Biochemist: What is the starting design, and how does it sit?

The target is nucleoid-associated protein NH26_16535, from the Bacteroidota/Chlorobiota group: MDFSNMFGQLKDVQEKLKAAQEELVNVVAEADAGGGMVRCVANAKKQVIKLEIDPLLCKEEDKEMLQDLVIAAVNKAIAEADQKGQERLMKTTKGMMPNIPGMDFGNLG

The binder is an antibody Fv: VH: QVQLVQSGAEVKKPGASVKVSCKAFGYTFTKSFIHWVRQAPGQGLEWVGWIYPSSGRTNYAQKFQGRVTMTRDTSISTAYMELSRLRSDDTAVYYCARANLQLEGFDIWGQGTMVTVSS VL: DIQMTQSPSSVSASVGDRVTIACRASESIRNYLNWYQQRPGKAPQLLIYAASRLESGVPSRFSGSGSGTDFTLTINSLQPEDFATYYCQQHYNLPLTFGGGTKLEIK

Co-folded model of the target and the binder:
């Protein structure tokens, strides 16, 4: 077993993982609530990027419904984007783990 | 445990009105949409409209605008759909269904109410 | 209004077959598409939401795919209880609209 080669492979994994984490801002998901009356886009950095609200909801009488739909759409978009981000990170690390006899790096989470 | 229970079958003459009830059990009635969907015998599903029980806000398919009224009584967790000026092509099973704000789709349906319009 | 077109209108199949049902939207609805199963004399039941996510309690032999305008429902290894009518439904814009349905019959 060549420890020098294995150390270089681990450094390569660290650099690619860091790059993948930096790209999470570009991993996005969209969700809606109320049949499309509120739509939200969030990224895997837990940032809301876009919030679209149907003008029908912009009346005082619809305030409670607007609040409920915004909360639902935002929470759903953030959850979906987080899931996509976690999947991206898992694919990046799983395919890049050093091949060490007797070890399985697929369980790193 | 979570369910929607609808009122019984109705037979009406053309020109009359019908009011169908839909009572909710086992969840927070005011925080989910109630949709109404109908199905003529041997036909597909047709969306009638929705009500948001907390505010009472409604939205109706254009086909039913002016003939349908959706209401609710939050004290008894019950939604209502009234259809007026009935005609023979309104003969259908009328369903109420819940749409959760977080999950998409109609995850809970009532058993359906047959409304027959005949002379 | 967004029109939803299902094909075929009916299909005959045997237990164990793989069946695919198509649904097309008249404009992009992204992934805002649901699938329902309706057994004779019963209310519809939600199978799939967000085009591809299985509702709780739905067997894994059901799967959904697609985005934009073209969607499919696939049943792997058809079971006797799967003989029913299937509907797609968009919730991208109001009014909500359903496909015309696909009746799955035993061969």
């Amino acid at each position: 077993m060549d420890f020098s080669n294995m150390f270089g492979q681990l450094k390569d994994v660290q650099e690619k993982l860091k790059a993948a984490q930096e790209e999470l801002v570009n991993v996005v998901a969209e969700a809606d609530a109320g049949g499309g009356m509120v739509r939200c886009v969030a990224n895997a950095k837990k940032q809301v990027i876009k919030l679209e609200i149907d003008p029908l909801l912009c009346k005082e009488e619809d305030k409670e419904m607007l609040q409920d739909l915004v909360i639902a759409a935002v929470n759903k978009a953030i959850a979906e984007a987080d899931q996509k981000g976690q999947e991206r990170l898992m694919k990046t690390t799983k395919g890049m783990m050093p091949n060490i006899p007797g070890m399985d790096f697929g369980n790193l989470g | 445990q979570v369910q929607l229970v609808q009122s019984g079958a109705e037979v009406k003459k053309p020109g009359a009105s019908v009011k169908v009830s839909c009572k909710a059990f086992g969840y927070t009635f005011t925080k989910s949409f109630i949709h109404w969907v109908r199905q003529a015998p041997g036909q597909g599903l047709e969306w009638v409209g929705w009500i948001y029980p907390s505010s009472g806000r409604t939205n109706y398919a254009q086909k039913f605008q002016g003939r349908v009224t959706m209401t609710r009584d939050t004290s008894i967790s019950t939604a209502y759909m009234e259809l007026s000026r009935l005609r023979s092509d309104d003969t259908a099973v009328y369903y109420c269904a819940r749409a959760n704000l977080q999950l998409e789709g109609f995850d809970i349906w009532g058993q359906g109410t047959m409304v027959t319009v005949s002379s | 209004d967004i029109q939803m077109t299902q094909s075929p209108s009916s299909v005959s199949a045997s237990v164990g077959d793989r069946v695919t049902i198509a649904c097309r939207a008249s404009e992009s609805i992204r992934n805002y598409l649901n699938w329902y199963q309706q057994r004779p004399g019963k209310a519809p039941q939600l199978l799939i939401y967000a085009a591809s996510r299985l509702e709780s309690g739905v067997p894994s032999r059901f799967s959904g795919s697609g985005s934009g305008t073209d969607f499919t429902l696939t049943i792997n290894s058809l079971q006797p209880e799967d003989f029913a009518t299937y509907y797609c439904q968009q919730h991208y814009n109001l009014p909500l609209t359903f496909g015309g349905g696909t009746k799955l019959e035993i061969k």

Structural biologist: The heavy chain (HC) mainly covers the target helix bearing Met65, Asp68 and Leu69, while the light chain (LC) meets the strands bearing Glu30, Asp32 and Arg39. Numbering is sequential along each chain, and residues without HC or LC are the target's. All structures here are predicted, and every outcome reflects a computed interface score, not a measurement.

Biochemist: How does the first candidate, HC Ala99→Glu with HC Glu104→Asp, fare?

Structural biologist: It is superior by the score and becomes the running best. The shorter HC Asp104 keeps the salt bridge to Lys76 but stops packing against it. HC Glu99 grazes Gly34, where alanine had no steady contact, and HC Leu101 gains a backbone hydrogen bond to Lys76. Neither mutation can be credited alone.

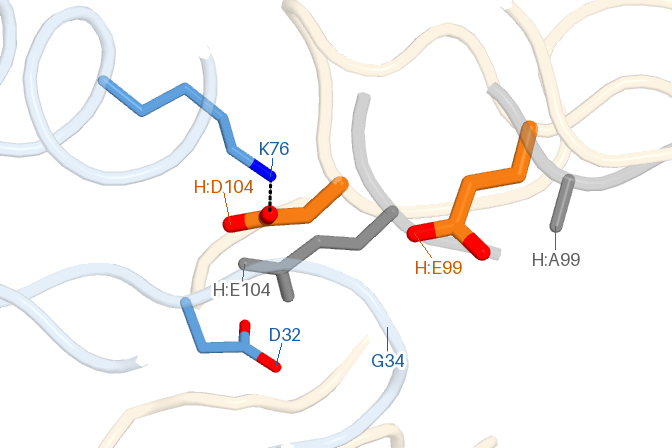
HC Ala99→Glu and HC Glu104→Asp, with old side chains gray, new ones orange, and target Asp32, Gly34 and Lys76 blue. Dashes in these pictures mark polar contacts in a single prediction; the text follows the consensus of the predictions, so the two can differ.

Biochemist: What about HC Ser54→Tyr?

Structural biologist: By the score, it is inferior. Tyrosine rests against Glu64, which serine only brushed, but HC Lys31 loses its packing with Asp68 and HC Phe33 with Gly34. The added bulk may unsettle its neighbours.

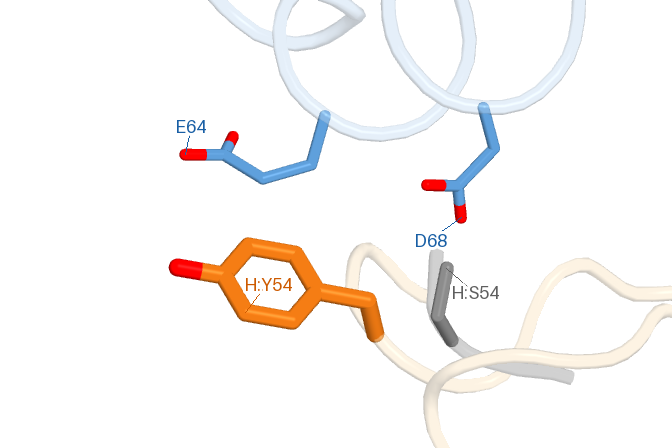
HC Ser54→Tyr beside target Glu64 and Asp68.

Biochemist: And HC Leu101→Tyr?

Structural biologist: That candidate is also inferior. Leucine lies against Asp68, Leu69 and Ala72, whereas tyrosine loses Asp68. A branched aliphatic side chain seems to fit this helix face better.

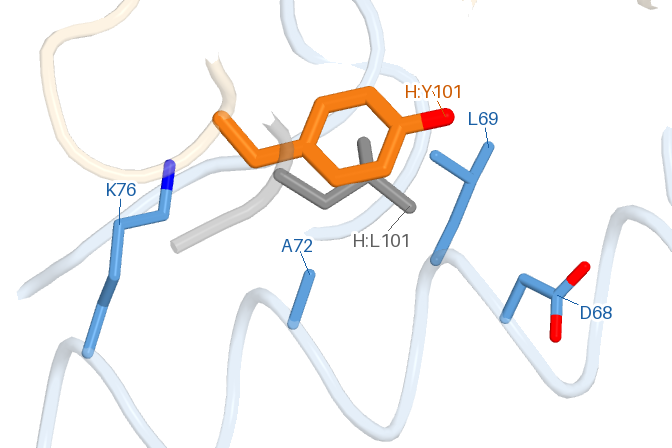
HC Leu101→Tyr with target Asp68, Leu69, Ala72 and Lys76.

Biochemist: What does LC Tyr32→Ala do?

Structural biologist: It scores as superior and is carried forward. Alanine gives up the ring's packing against Glu30 and Asp32, yet hydrogen bonds appear from LC Asn31 to Glu80 and between the backbones of LC Leu94 and Gly35. Removing bulk may let the nearby loops settle closer.

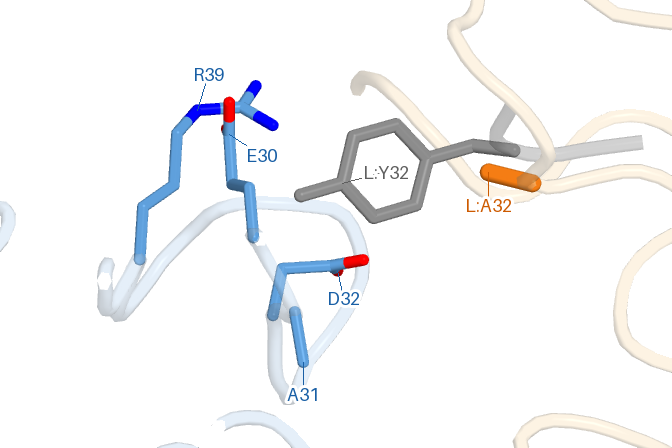
LC Tyr32→Ala with target Glu30, Ala31, Asp32 and Arg39.

Biochemist: How about LC Tyr92→Trp?

Structural biologist: Superior by the score, this becomes the running best. Tryptophan keeps tyrosine's packing and backbone hydrogen bond with Arg39 and also covers Glu30, Ala31 and Asp32. Its broader ring plausibly uses strand surface vacated by LC Tyr32.

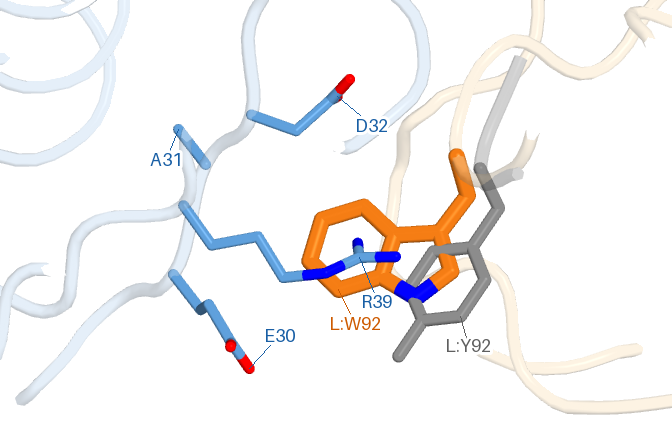
LC Tyr92→Trp with target Glu30, Ala31, Asp32 and Arg39.

Biochemist: And LC Arg53→Lys?

Structural biologist: The score is about the same, so arginine stays. Lysine preserves the salt bridge to Glu80 and drops a hydrogen bond to Gln83, suggesting that bond adds little.

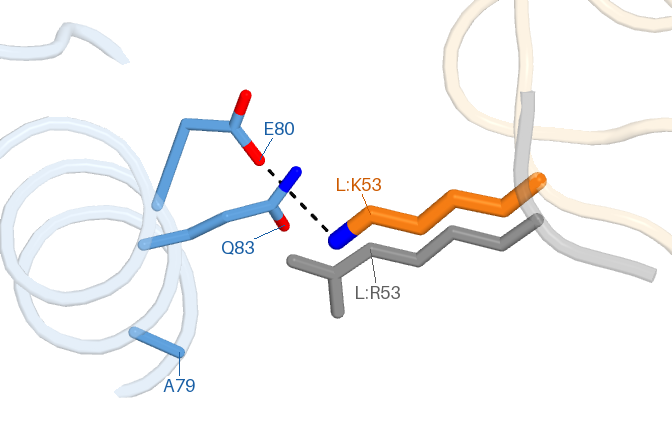
LC Arg53→Lys near target Ala79, Glu80 and Gln83.

Biochemist: What happens with LC Asn93→Ile?

Structural biologist: It comes out level and is not kept. Asparagine's hydrogen bond to Arg39 gives way to glancing contact with Gly35 and Arg39, so that bond looks dispensable.

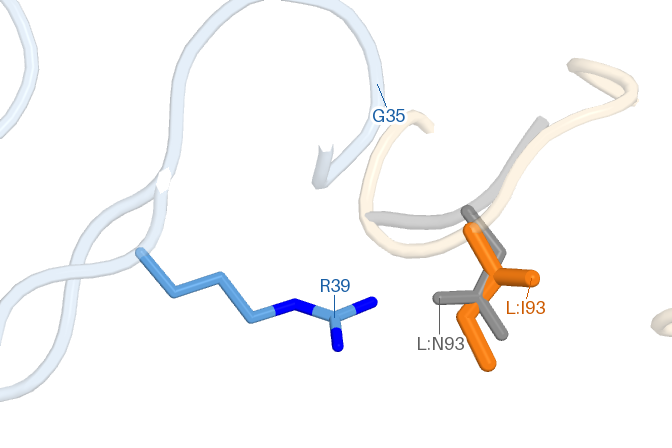
LC Asn93→Ile near target Gly35 and Arg39.

Biochemist: And with LC Leu94→Tyr?

Structural biologist: The result is far inferior by the score. Leucine nestles against Gly35 and Met37. Tyrosine contacts Gly34 and Gly35 and hydrogen-bonds to the Gly34 backbone, but loses Met37 and the backbone bond to Gly35. The ring probably disrupts a close fit to this glycine-rich loop.

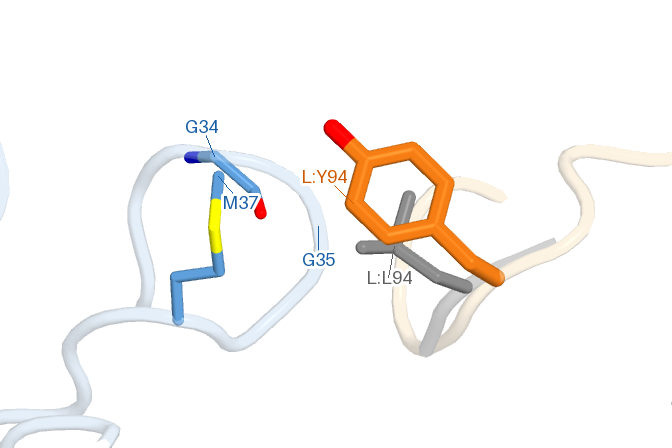
LC Leu94→Tyr with target Gly34, Gly35 and Met37.

Biochemist: How does HC Arg57→Tyr compare?

Structural biologist: It roughly ties with the running best, which stands. Tyrosine lies against Met37, Asp62 and Met65. Arginine's salt bridge to Asp62 goes, but so does its like-charge approach to Lys59, and these effects may cancel.

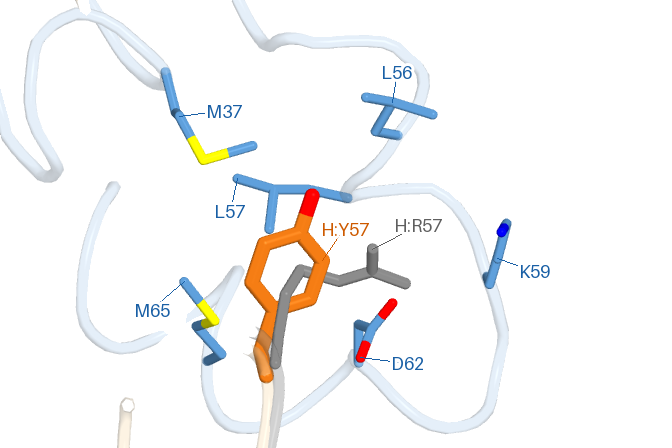
HC Arg57→Tyr among target Met37, Lys59, Asp62 and Met65.

Biochemist: What of HC Ser55→Thr?

Structural biologist: The score hardly moves, and serine remains. Threonine turns faint contact with Glu61, Asp62 and Met65 into packing against Met65, without evident benefit.

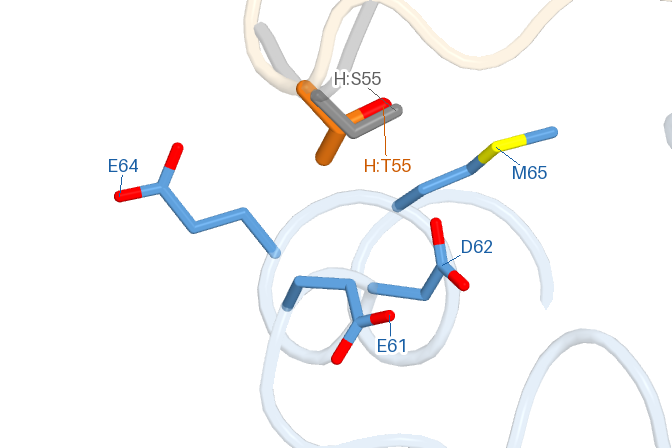
HC Ser55→Thr near target Glu61, Asp62, Glu64 and Met65.

Biochemist: And HC Tyr52→Val?

Structural biologist: By the score, that is far inferior. Valine still reaches Met65 but loses tyrosine's packing and hydrogen bond with Asp68. HC Lys31 and HC Leu101 also let go of Asp68, so tyrosine appears to organize the contacts around that acid.

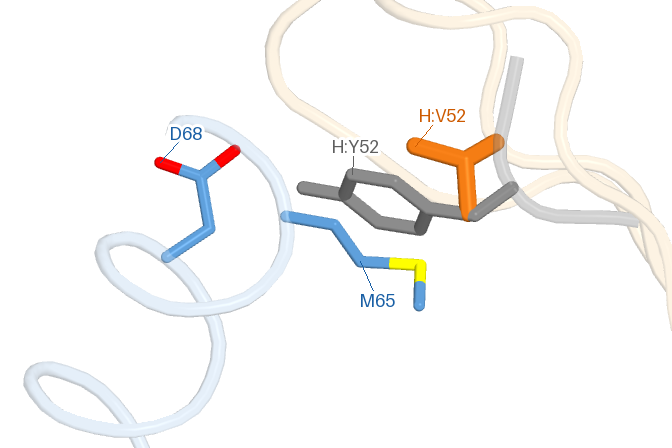
HC Tyr52→Val with target Met65 and Asp68.

Biochemist: What about HC Tyr52→Lys together with LC Asn93→His?

Structural biologist: The pair is inferior by the score. HC Lys52 forms a salt bridge to Asp68 but leaves Met65, while HC Lys31 loses its own bridge to Asp68. LC His93 keeps the hydrogen bond to Arg39. That points toward the lysine, though neither mutation is isolated.

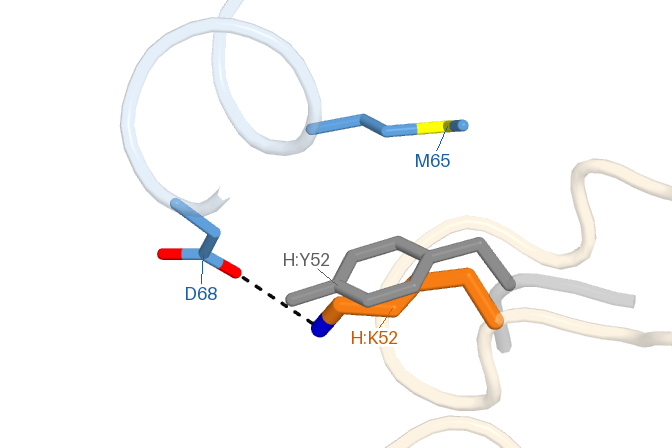
HC Tyr52→Lys with target Met65 and Asp68.

Biochemist: How does LC Arg30→Lys do?

Structural biologist: It scores about even and is set aside. Arginine's salt bridge with Glu30 fades to a light touch, apparently at little cost.

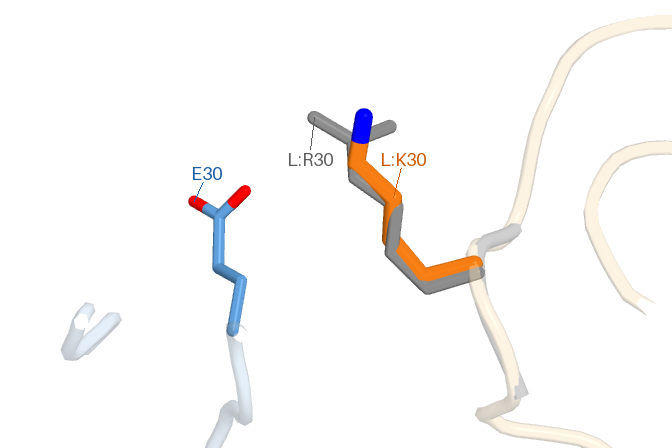
LC Arg30→Lys beside target Glu30.

Biochemist: And HC Phe33→Val?

Structural biologist: This one ranks as inferior. Phenylalanine spans Gly34, Met65 and Leu69, while valine makes no lasting contact, presumably being too short to reach this nonpolar patch.

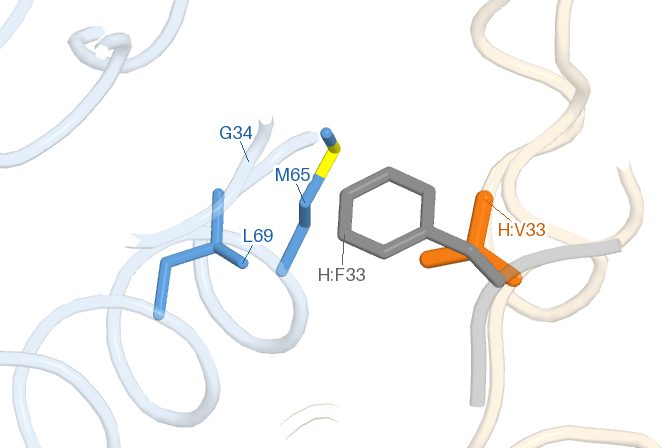
HC Phe33→Val with target Gly34, Met65 and Leu69.

Biochemist: What about HC Phe33→Tyr?

Structural biologist: It too is inferior by the score. Tyrosine meets the same residues, so the contacts do not explain the drop. Its hydroxyl may be poorly accommodated in nonpolar surroundings.

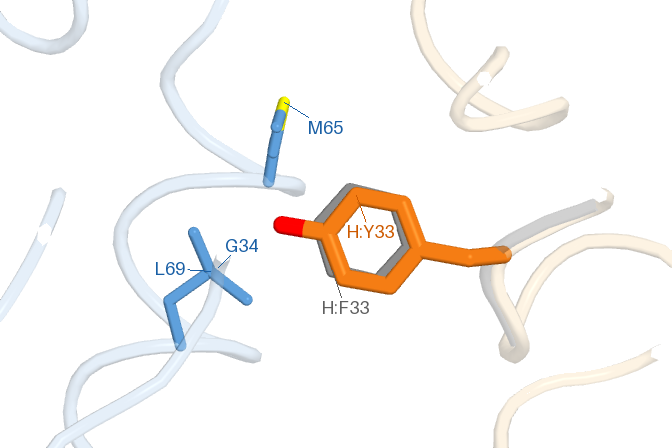
HC Phe33→Tyr with target Gly34, Met65 and Leu69.

Biochemist: How do LC His91→Phe and LC Trp92→Tyr fare together?

Structural biologist: They are inferior to the running best. LC Phe91 trades histidine's hydrogen bond to Asp32 for packing against Gly35, and LC Tyr92 holds only Arg39. Tyrosine already ranked below tryptophan there, so the phenylalanine's share is unclear.

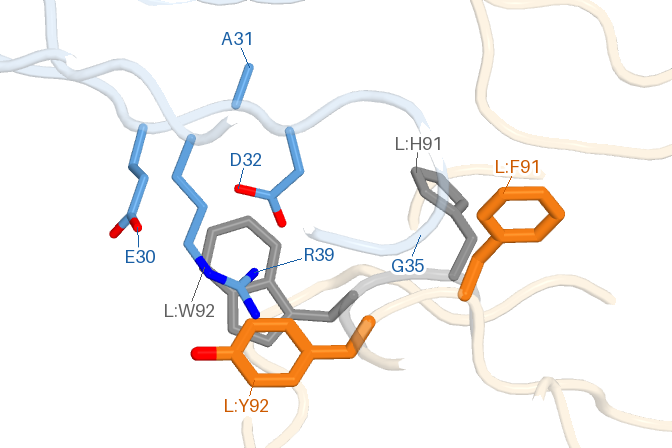
LC His91→Phe and LC Trp92→Tyr with target Glu30, Ala31, Asp32, Gly35 and Arg39.

Biochemist: And LC Ala32→Ser?

Structural biologist: The score is essentially unchanged, so alanine stays. Both only skim Asp32, though with serine LC His91 loses its hydrogen bond to that residue. Small size seems to be what counts here.

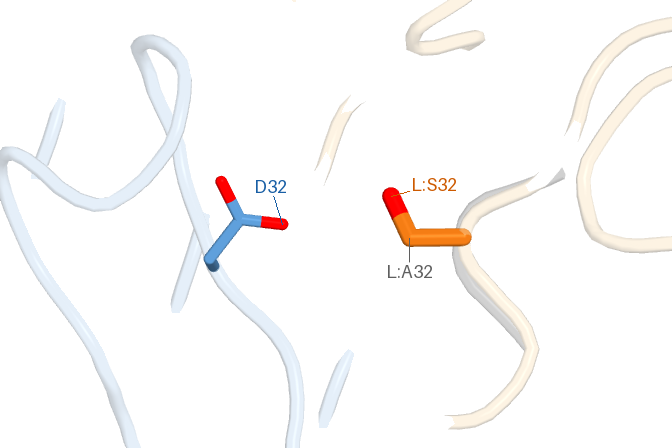
LC Ala32→Ser beside target Asp32.

Biochemist: Which design is best overall?

Structural biologist: The one carrying HC Ala99→Glu, HC Glu104→Asp, LC Tyr32→Ala and LC Tyr92→Trp. It is far superior to the start by the score, and its interface is confidently predicted.

Its sequence is: VH: QVQLVQSGAEVKKPGASVKVSCKAFGYTFTKSFIHWVRQAPGQGLEWVGWIYPSSGRTNYAQKFQGRVTMTRDTSISTAYMELSRLRSDDTAVYYCARENLQLDGFDIWGQGTMVTVSS VL: DIQMTQSPSSVSASVGDRVTIACRASESIRNALNWYQQRPGKAPQLLIYAASRLESGVPSRFSGSGSGTDFTLTINSLQPEDFATYYCQQHWNLPLTFGGGTKLEIK

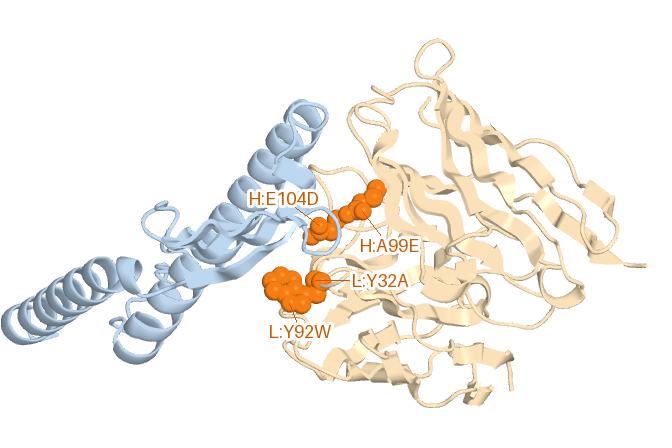
The whole complex, with the target pale blue, the binder pale orange and side chains that differ from the start as orange spheres.

Biochemist: So what does this target want from a binder?

Structural biologist: Along the helix, the predictions favor a nonpolar ring at HC Phe33, a hydrogen-bonding ring at HC Tyr52 facing Asp68, and an aliphatic HC Leu101. On the strands and glycine-rich loop, they favor a broad LC Trp92, a small residue at LC position 32, and LC Leu94 against Gly35 and Met37. HC Glu99 and HC Asp104 are favored as a pair, with the latter bridging to Lys76.

The polar contacts of HC Arg57, LC Arg30, LC Arg53 and LC Asn93 tolerate the single mutations tried. The predictions disfavor tyrosine at HC positions 33, 54 and 101 and especially LC position 94, as well as shrinking HC Phe33 or, more severely, HC Tyr52 to valine.